Review of minibinder designs against an Actinoplanes ArsR family regulator

The target was an ArsR family transcriptional regulator from Actinoplanes, possibly a single domain of the protein. Its site was a largely hydrophobic surface of helices and loops, with several arginines among the nonpolar residues.

Target sequence: MSADLVSPFTVADFNADDAGVLASHLRALADPARLRILGLLRQHGPMAGRDLVPLLGLAQPTVSHHLGILRDAGLIEDRPEGQRVVRVLCVDAITVLATLINPNVGSNGGGR

Starting design, a 64-residue minibinder: SDEEDIEEIEELVEKITGLLEQVADMKKEGKEGDKEIIEVLKELKEYMTEMIELVKRVIDQQNQ

Modelled complex:
Amino acid sequence: MSADLVSPFTVADFNADDAGVLASHLRALADPARLRILGLLRQHGPMAGRDLVPLLGLAQPTVSHHLGILRDAGLIEDRPEGQRVVRVLCVDAITVLATLINPNVGSNGGGR
Amino acid sequence: SDEEDIEEIEELVEKITGLLEQVADMKKEGKEGDKEIIEVLKELKEYMTEMIELVKRVIDQQNQ
């Protein structure tokens, strides 16, 4: 997912399709419900969608919609857990975005 | 507040989207290394940096 992003800073042939893909991934972060979902997953670890619904105060189809957007942007992934599917935060997705700006940030240094 | 931060994130995404399109257009035109594209890339970097920091802040604040 994040490996599909093309950097406007380092790639000479960065084109309109690359710009559209990057913009759509950034837009996935521009929503209060989606940021709340990311925060809950960071705080509680993997969660099934039905466990997120009461914490968000949204209808289940709305939560499912937001989860789809986050998954398509690579910010979360599905993990089978017994008979259910839980949503797992992709910890490195924010780091990948930061790496587009500064390629040395994501190299596990003491960098921030 | 989170509401103010999210509103700023939304505004930044719109600005970043426009700058990304400008970068793509300028690279298609062969302007790589030109003063004009360098300035657009600098502005893009500043907005993306600010957006990423705001996103981190909103997510971190939800943990307490």

The binder's first helix lay along target F14, A23, L26, R27 and A30. Its second ran from target P8, F9 and I101 past L29 to L35, R36 and R42. Every structure and outcome here was computed by a predictive model, and none was measured. Each candidate was made from the best design so far and compared with it.

1. Carrying Q62I, the binder was predicted to interact more strongly with the target than the starting design did. Near the end of the second helix, binder Q62 had hydrogen-bonded to the backbone of target L35 and rested against R36. Isoleucine gave up the bond and packed against both residues, suggesting that a well-fitted nonpolar group was worth more here. The mutation was carried forward.

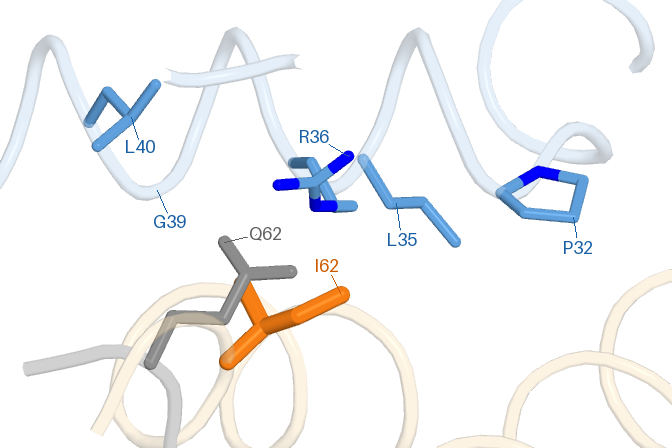
Q62I beside target L35 and R36, with the old side chain in gray, the new one in orange and target residues in blue. Throughout, dashed lines are the polar contacts of just the one model drawn; the text counts only contacts that most of the models share.

2. Against the best design so far, E14R/L44I/I62F was predicted to make a far poorer binder. Reversing the charge at binder position 14 removed the salt bridge to target R27. Binder I44 kept target F9 but lost P8, and F62 left target L35 and R36 for G39 and L40. Any of these could have contributed.

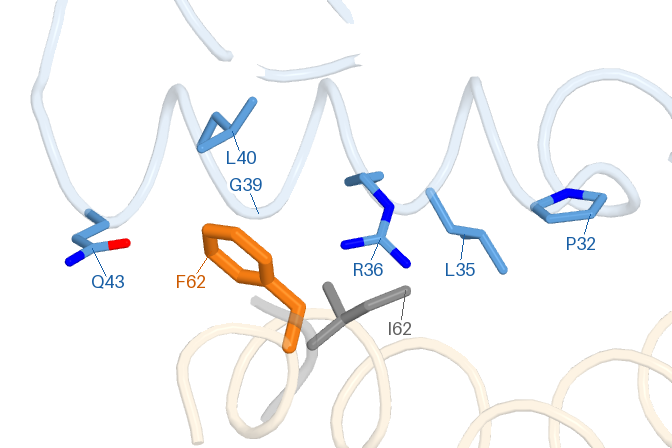
I62F with target L35, R36, G39 and L40.

3. The V58L variant's predicted affinity decreased sharply. Leucine met target L35 from the second helix, as valine had, while binder L41 lost target P8 and binder D60 stopped packing against target R42. The longer side chain may have shifted the helix, though these contacts hardly explained so large a loss.

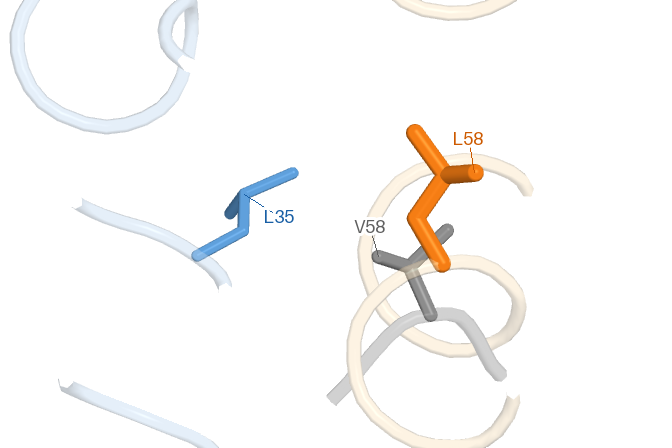
V58L next to target L35.

4. The likely effect of E10R/V58W/I59V was much weaker binding in the model. Binder R10 still touched target A30, and W58 reached target R36 as well as L35. Binder I59 had packed against target L38 and R42, whereas valine only grazed G39. Extra bulk at 58 and shorter reach at 59 were both plausible causes.

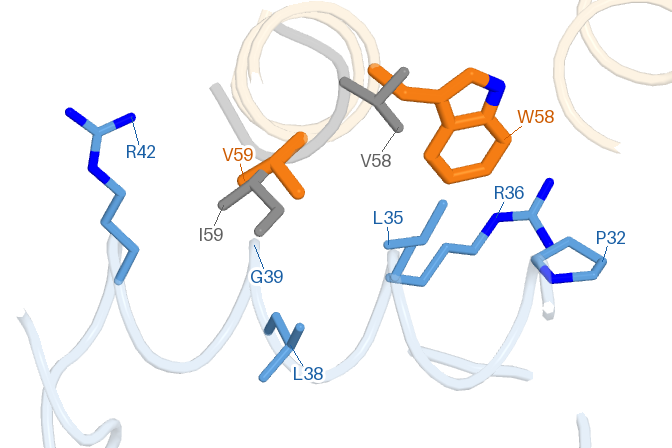
V58W and I59V among target L35, R36, L38, G39 and R42.

5. With E10Q/L41P/N63H, the modelled interaction was weaker than that of the best design so far. Binder Q10 added a hydrogen bond to the backbone of target A30. However, proline at 41 lost target P8 and F9 and may have disturbed the second helix. In the binder's tail, H63 touched target Q43 in place of asparagine's hydrogen bonds to R36 and contact with L40.

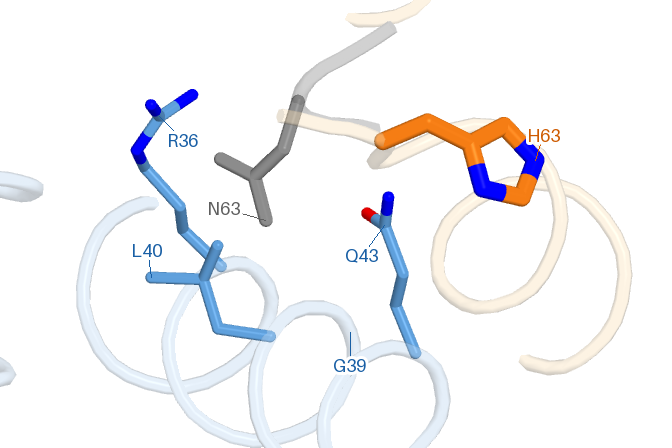
N63H near target R36, L40 and Q43.

6. A24L was predicted to leave the design a far poorer binder. On the first helix, leucine kept alanine's contacts with target F14 and N15 and added A16. Further along, binder V13 lost target A30, T17 lost target A23, and the salt bridge from E14 to target R27 broke. The larger residue may have levered the helix out of position.

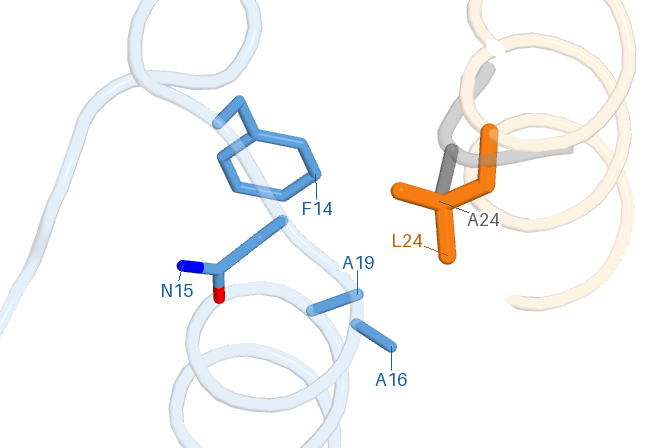
A24L beside target F14, N15, A16 and A19.

7. The I6F/K45E/I62L variant's computed affinity fell steeply. Binder F6 added target D31 to its contacts, while E45 and L62 kept the same partners as before. Elsewhere, binder E10 and V13 both came away from target A30, and L41 from target P8. This suggested a poorer seating of the helices, which could not be traced to one mutation.

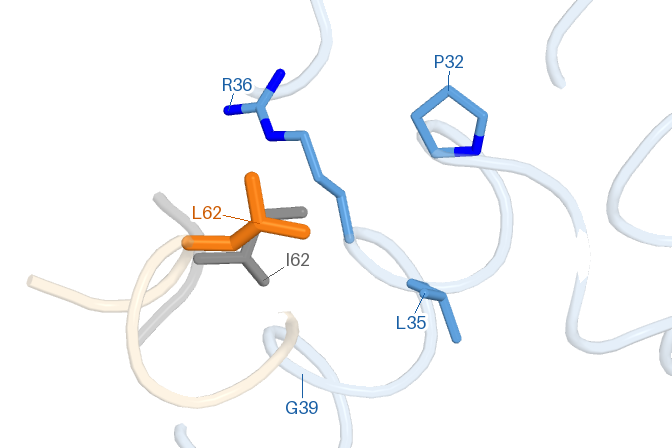
I62L with target P32, L35, R36 and G39.

8. The expected effect of K45R was binding that was neither stronger nor weaker. Like lysine, arginine on the second helix lay against target F9 and I101, and it added a hydrogen bond to the I101 backbone. The aliphatic stem common to both residues probably supplied the useful contact. The mutation was not kept.

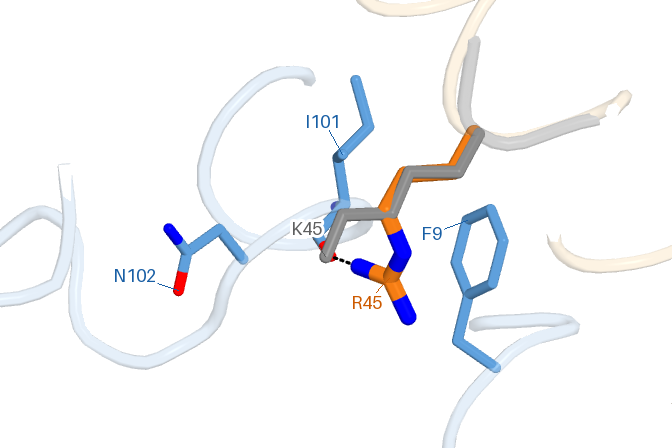
K45R beside target F9, I101 and N102.

9. Carrying E14D, the binder formed a predicted interaction that roughly matched that of the best design so far. Aspartate preserved the first helix's salt bridge to target R27, so the negative charge seemed to serve at either side-chain length. Glutamate stayed in the design.

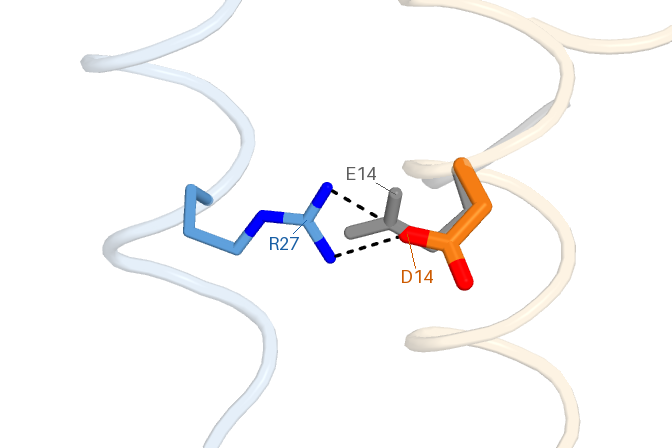
E14D next to target R27.

10. Against the best design so far, E10Q/M51F/D60P was predicted to make a better binder. Binder Q10 hydrogen-bonded to the backbone of target A30, and F51, midway along the second helix, covered target L26 and L29 where methionine had reached only L26. Binder P60 lost the salt bridge to target R42 but still touched it, and proline was perhaps tolerable so near the helix end. An aromatic ring plausibly suited the two leucines, but no mutation was tested alone. All three were carried forward with Q62I.

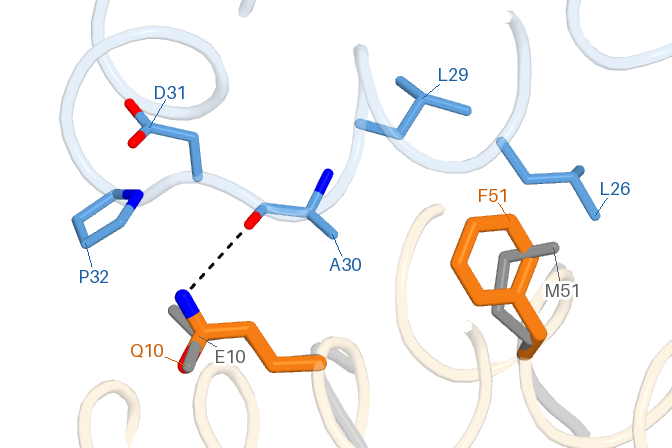
E10Q and M51F with target L26, L29 and A30.

11. The L41G variant's predicted affinity decreased greatly. Early in the second helix, binder L41 had packed against target F9, which glycine scarcely reached. Binder L20, P60 and I62 also lost contacts. Both the missing hydrophobic side chain and glycine's tendency to loosen helices could have mattered.

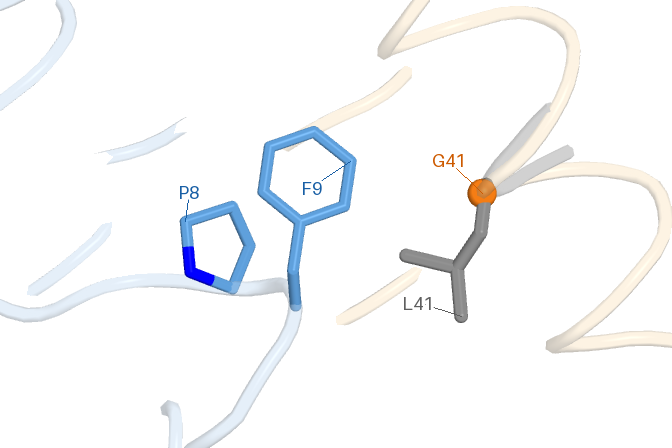
L41G beside target P8 and F9.

12. The expected effect of T17W/L20K/N63E was far weaker binding. The model could not place this candidate reliably, so its contacts were unknown. Binder L20 had sat among target P8, F14, A19, L22 and A23, a nonpolar pocket likely to resist a charged lysine. Tryptophan at 17 might also have crowded target A23 and R27, and glutamate replaced an asparagine that had hydrogen-bonded to target R36.

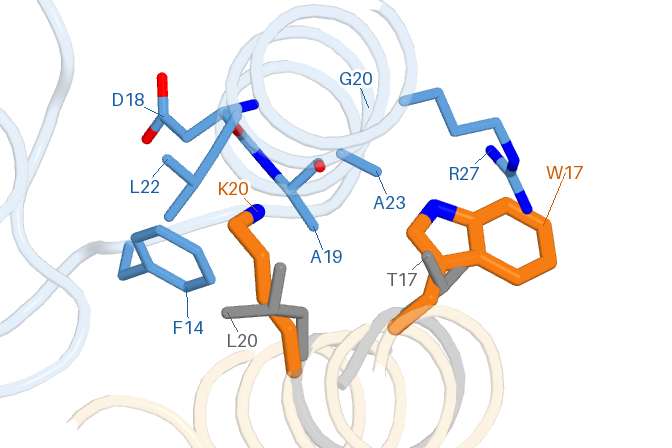
T17W and L20K laid onto the earlier design's pose, with target F14, A19, L22, A23 and R27.

13. With V13F/K45R/I52L, the computed interaction was weaker than that of the best design so far. Binder F13 additionally reached target A23, but T17 lost that residue and E14 lost its salt bridge to target R27. Binder L52 kept target L97, A98 and I101, and R45 repeated the backbone bond that had made little difference in candidate 8. Crowding at 13 was a reasonable but unproven explanation.

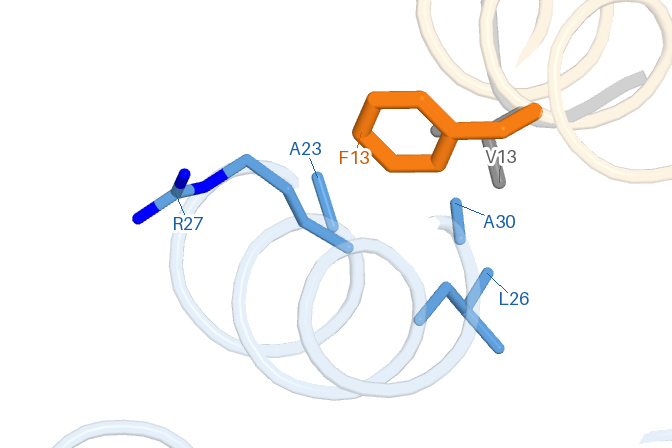
V13F among target A23, L26, R27 and A30.

14. L41A was predicted to leave the design a much poorer binder. Alanine only brushed target F9, and no other contact changed. Since alanine favors helices, this result suggested that the loss with glycine also owed much to the missing leucine side chain.

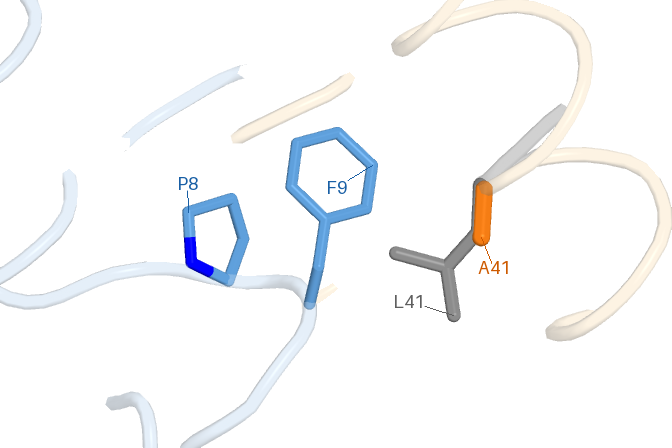
L41A beside target P8 and F9.

15. The T17I/L41M/P60A variant's modelled affinity dropped sharply. Binder I17 still met target A23 and R27, and M41 still met target F9, but A60 had no lasting contact with the target. Binder Q10 also lost its bond to target A30, L20 lost target A23, and K45 lost target I101. These scattered changes pointed to no single cause.

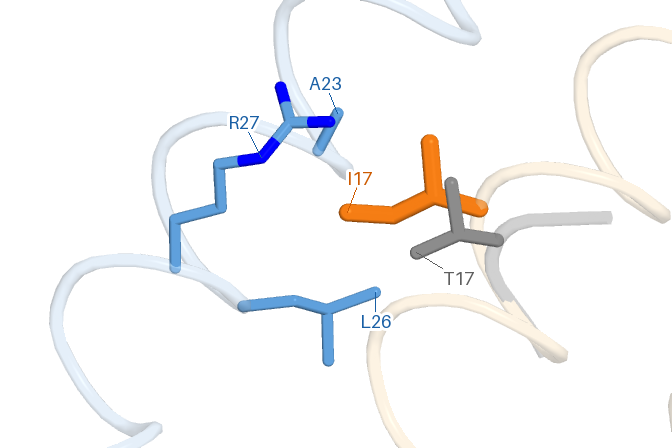
T17I with target A23, L26 and R27.

16. The predicted effect of I6V/L44F/I59M was much weaker binding. Binder V6 added target D31, F44 added target L22 and I101, and M59 exchanged target L35 for G39. Meanwhile, binder M48 lost target F9, V13 lost target A30, and L20 lost target A23. The ring at 44 may have displaced its neighbors, although its effect was not isolated.

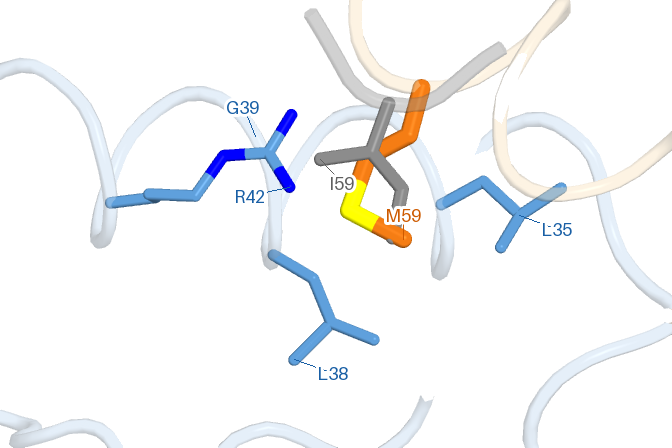
I59M among target L35, L38, G39 and R42.

17. Carrying K27A/I52V/N63W, the binder was predicted to interact far more weakly than the best design so far. Alanine removed binder K27's hydrogen bonds to the backbone of target P8 and V11, and V52 kept target I101 but lost L97 and A98. Binder W63 lay against target I94 and A98 instead of R36 and L40, suggesting that the binder had shifted on the target.

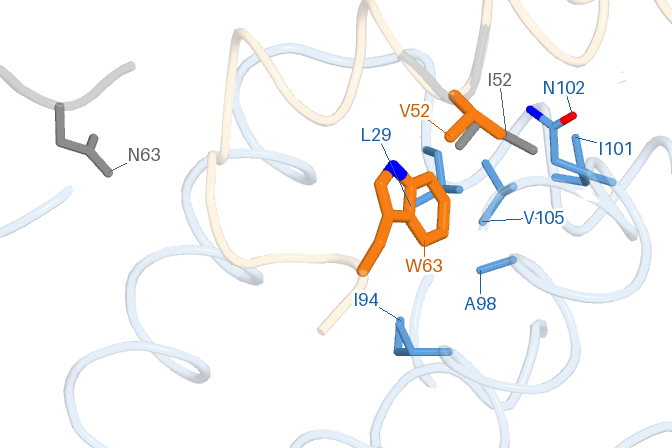
I52V and N63W, with the old binder laid onto the new pose, near target L29, I94, A98 and I101.

The best design overall was candidate 10, which carried E10Q/M51F/D60P/Q62I. It was predicted to bind far better than the starting design, and its interface was modelled with confidence.

Final sequence: SDEEDIEEIQELVEKITGLLEQVADMKKEGKEGDKEIIEVLKELKEYMTEFIELVKRVIPQINQ

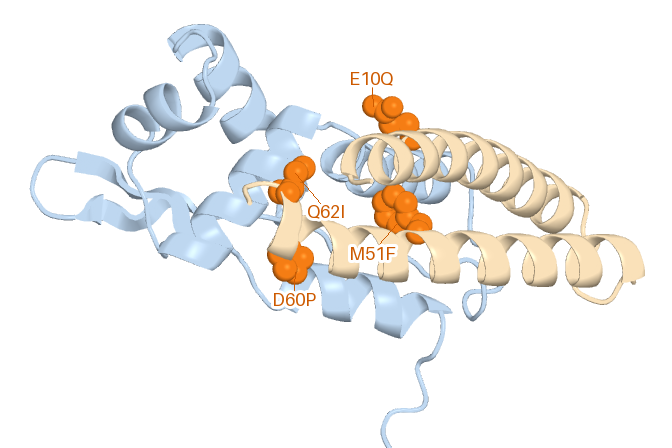
The final complex, with the target in pale blue, the binder in pale orange and the side chains changed by E10Q/M51F/D60P/Q62I as orange spheres.

Overall, the predictions favored a closely fitted hydrophobic face spanning both helices. On the first, binder L20 filled the pocket around target F14 and L22, with small residues at binder positions 13, 17 and 24. On the second, binder L41, L44 and M48 covered target F9, F51 met target L26 and L29, and I52 met target L97, A98 and I101. Isoleucines at binder positions 59 and 62 covered the area around target L35.

The favored polar residues were an acid at binder position 14 for target R27, and lysine or arginine at 45 against target F9 and I101. The best design also made hydrogen bonds from binder Q10, K27 and N63, though none was tested alone. The clearest things to avoid were shrinking binder L41 and enlarging A24 or V58. Mutations made in combination also argued, less firmly, against a positive charge at binder positions 14 or 20 and aromatic bulk at 13, 17, 44 or 62. Reaching more target residues was often not enough, and the predictions favored side chains that fitted without unseating their neighbors.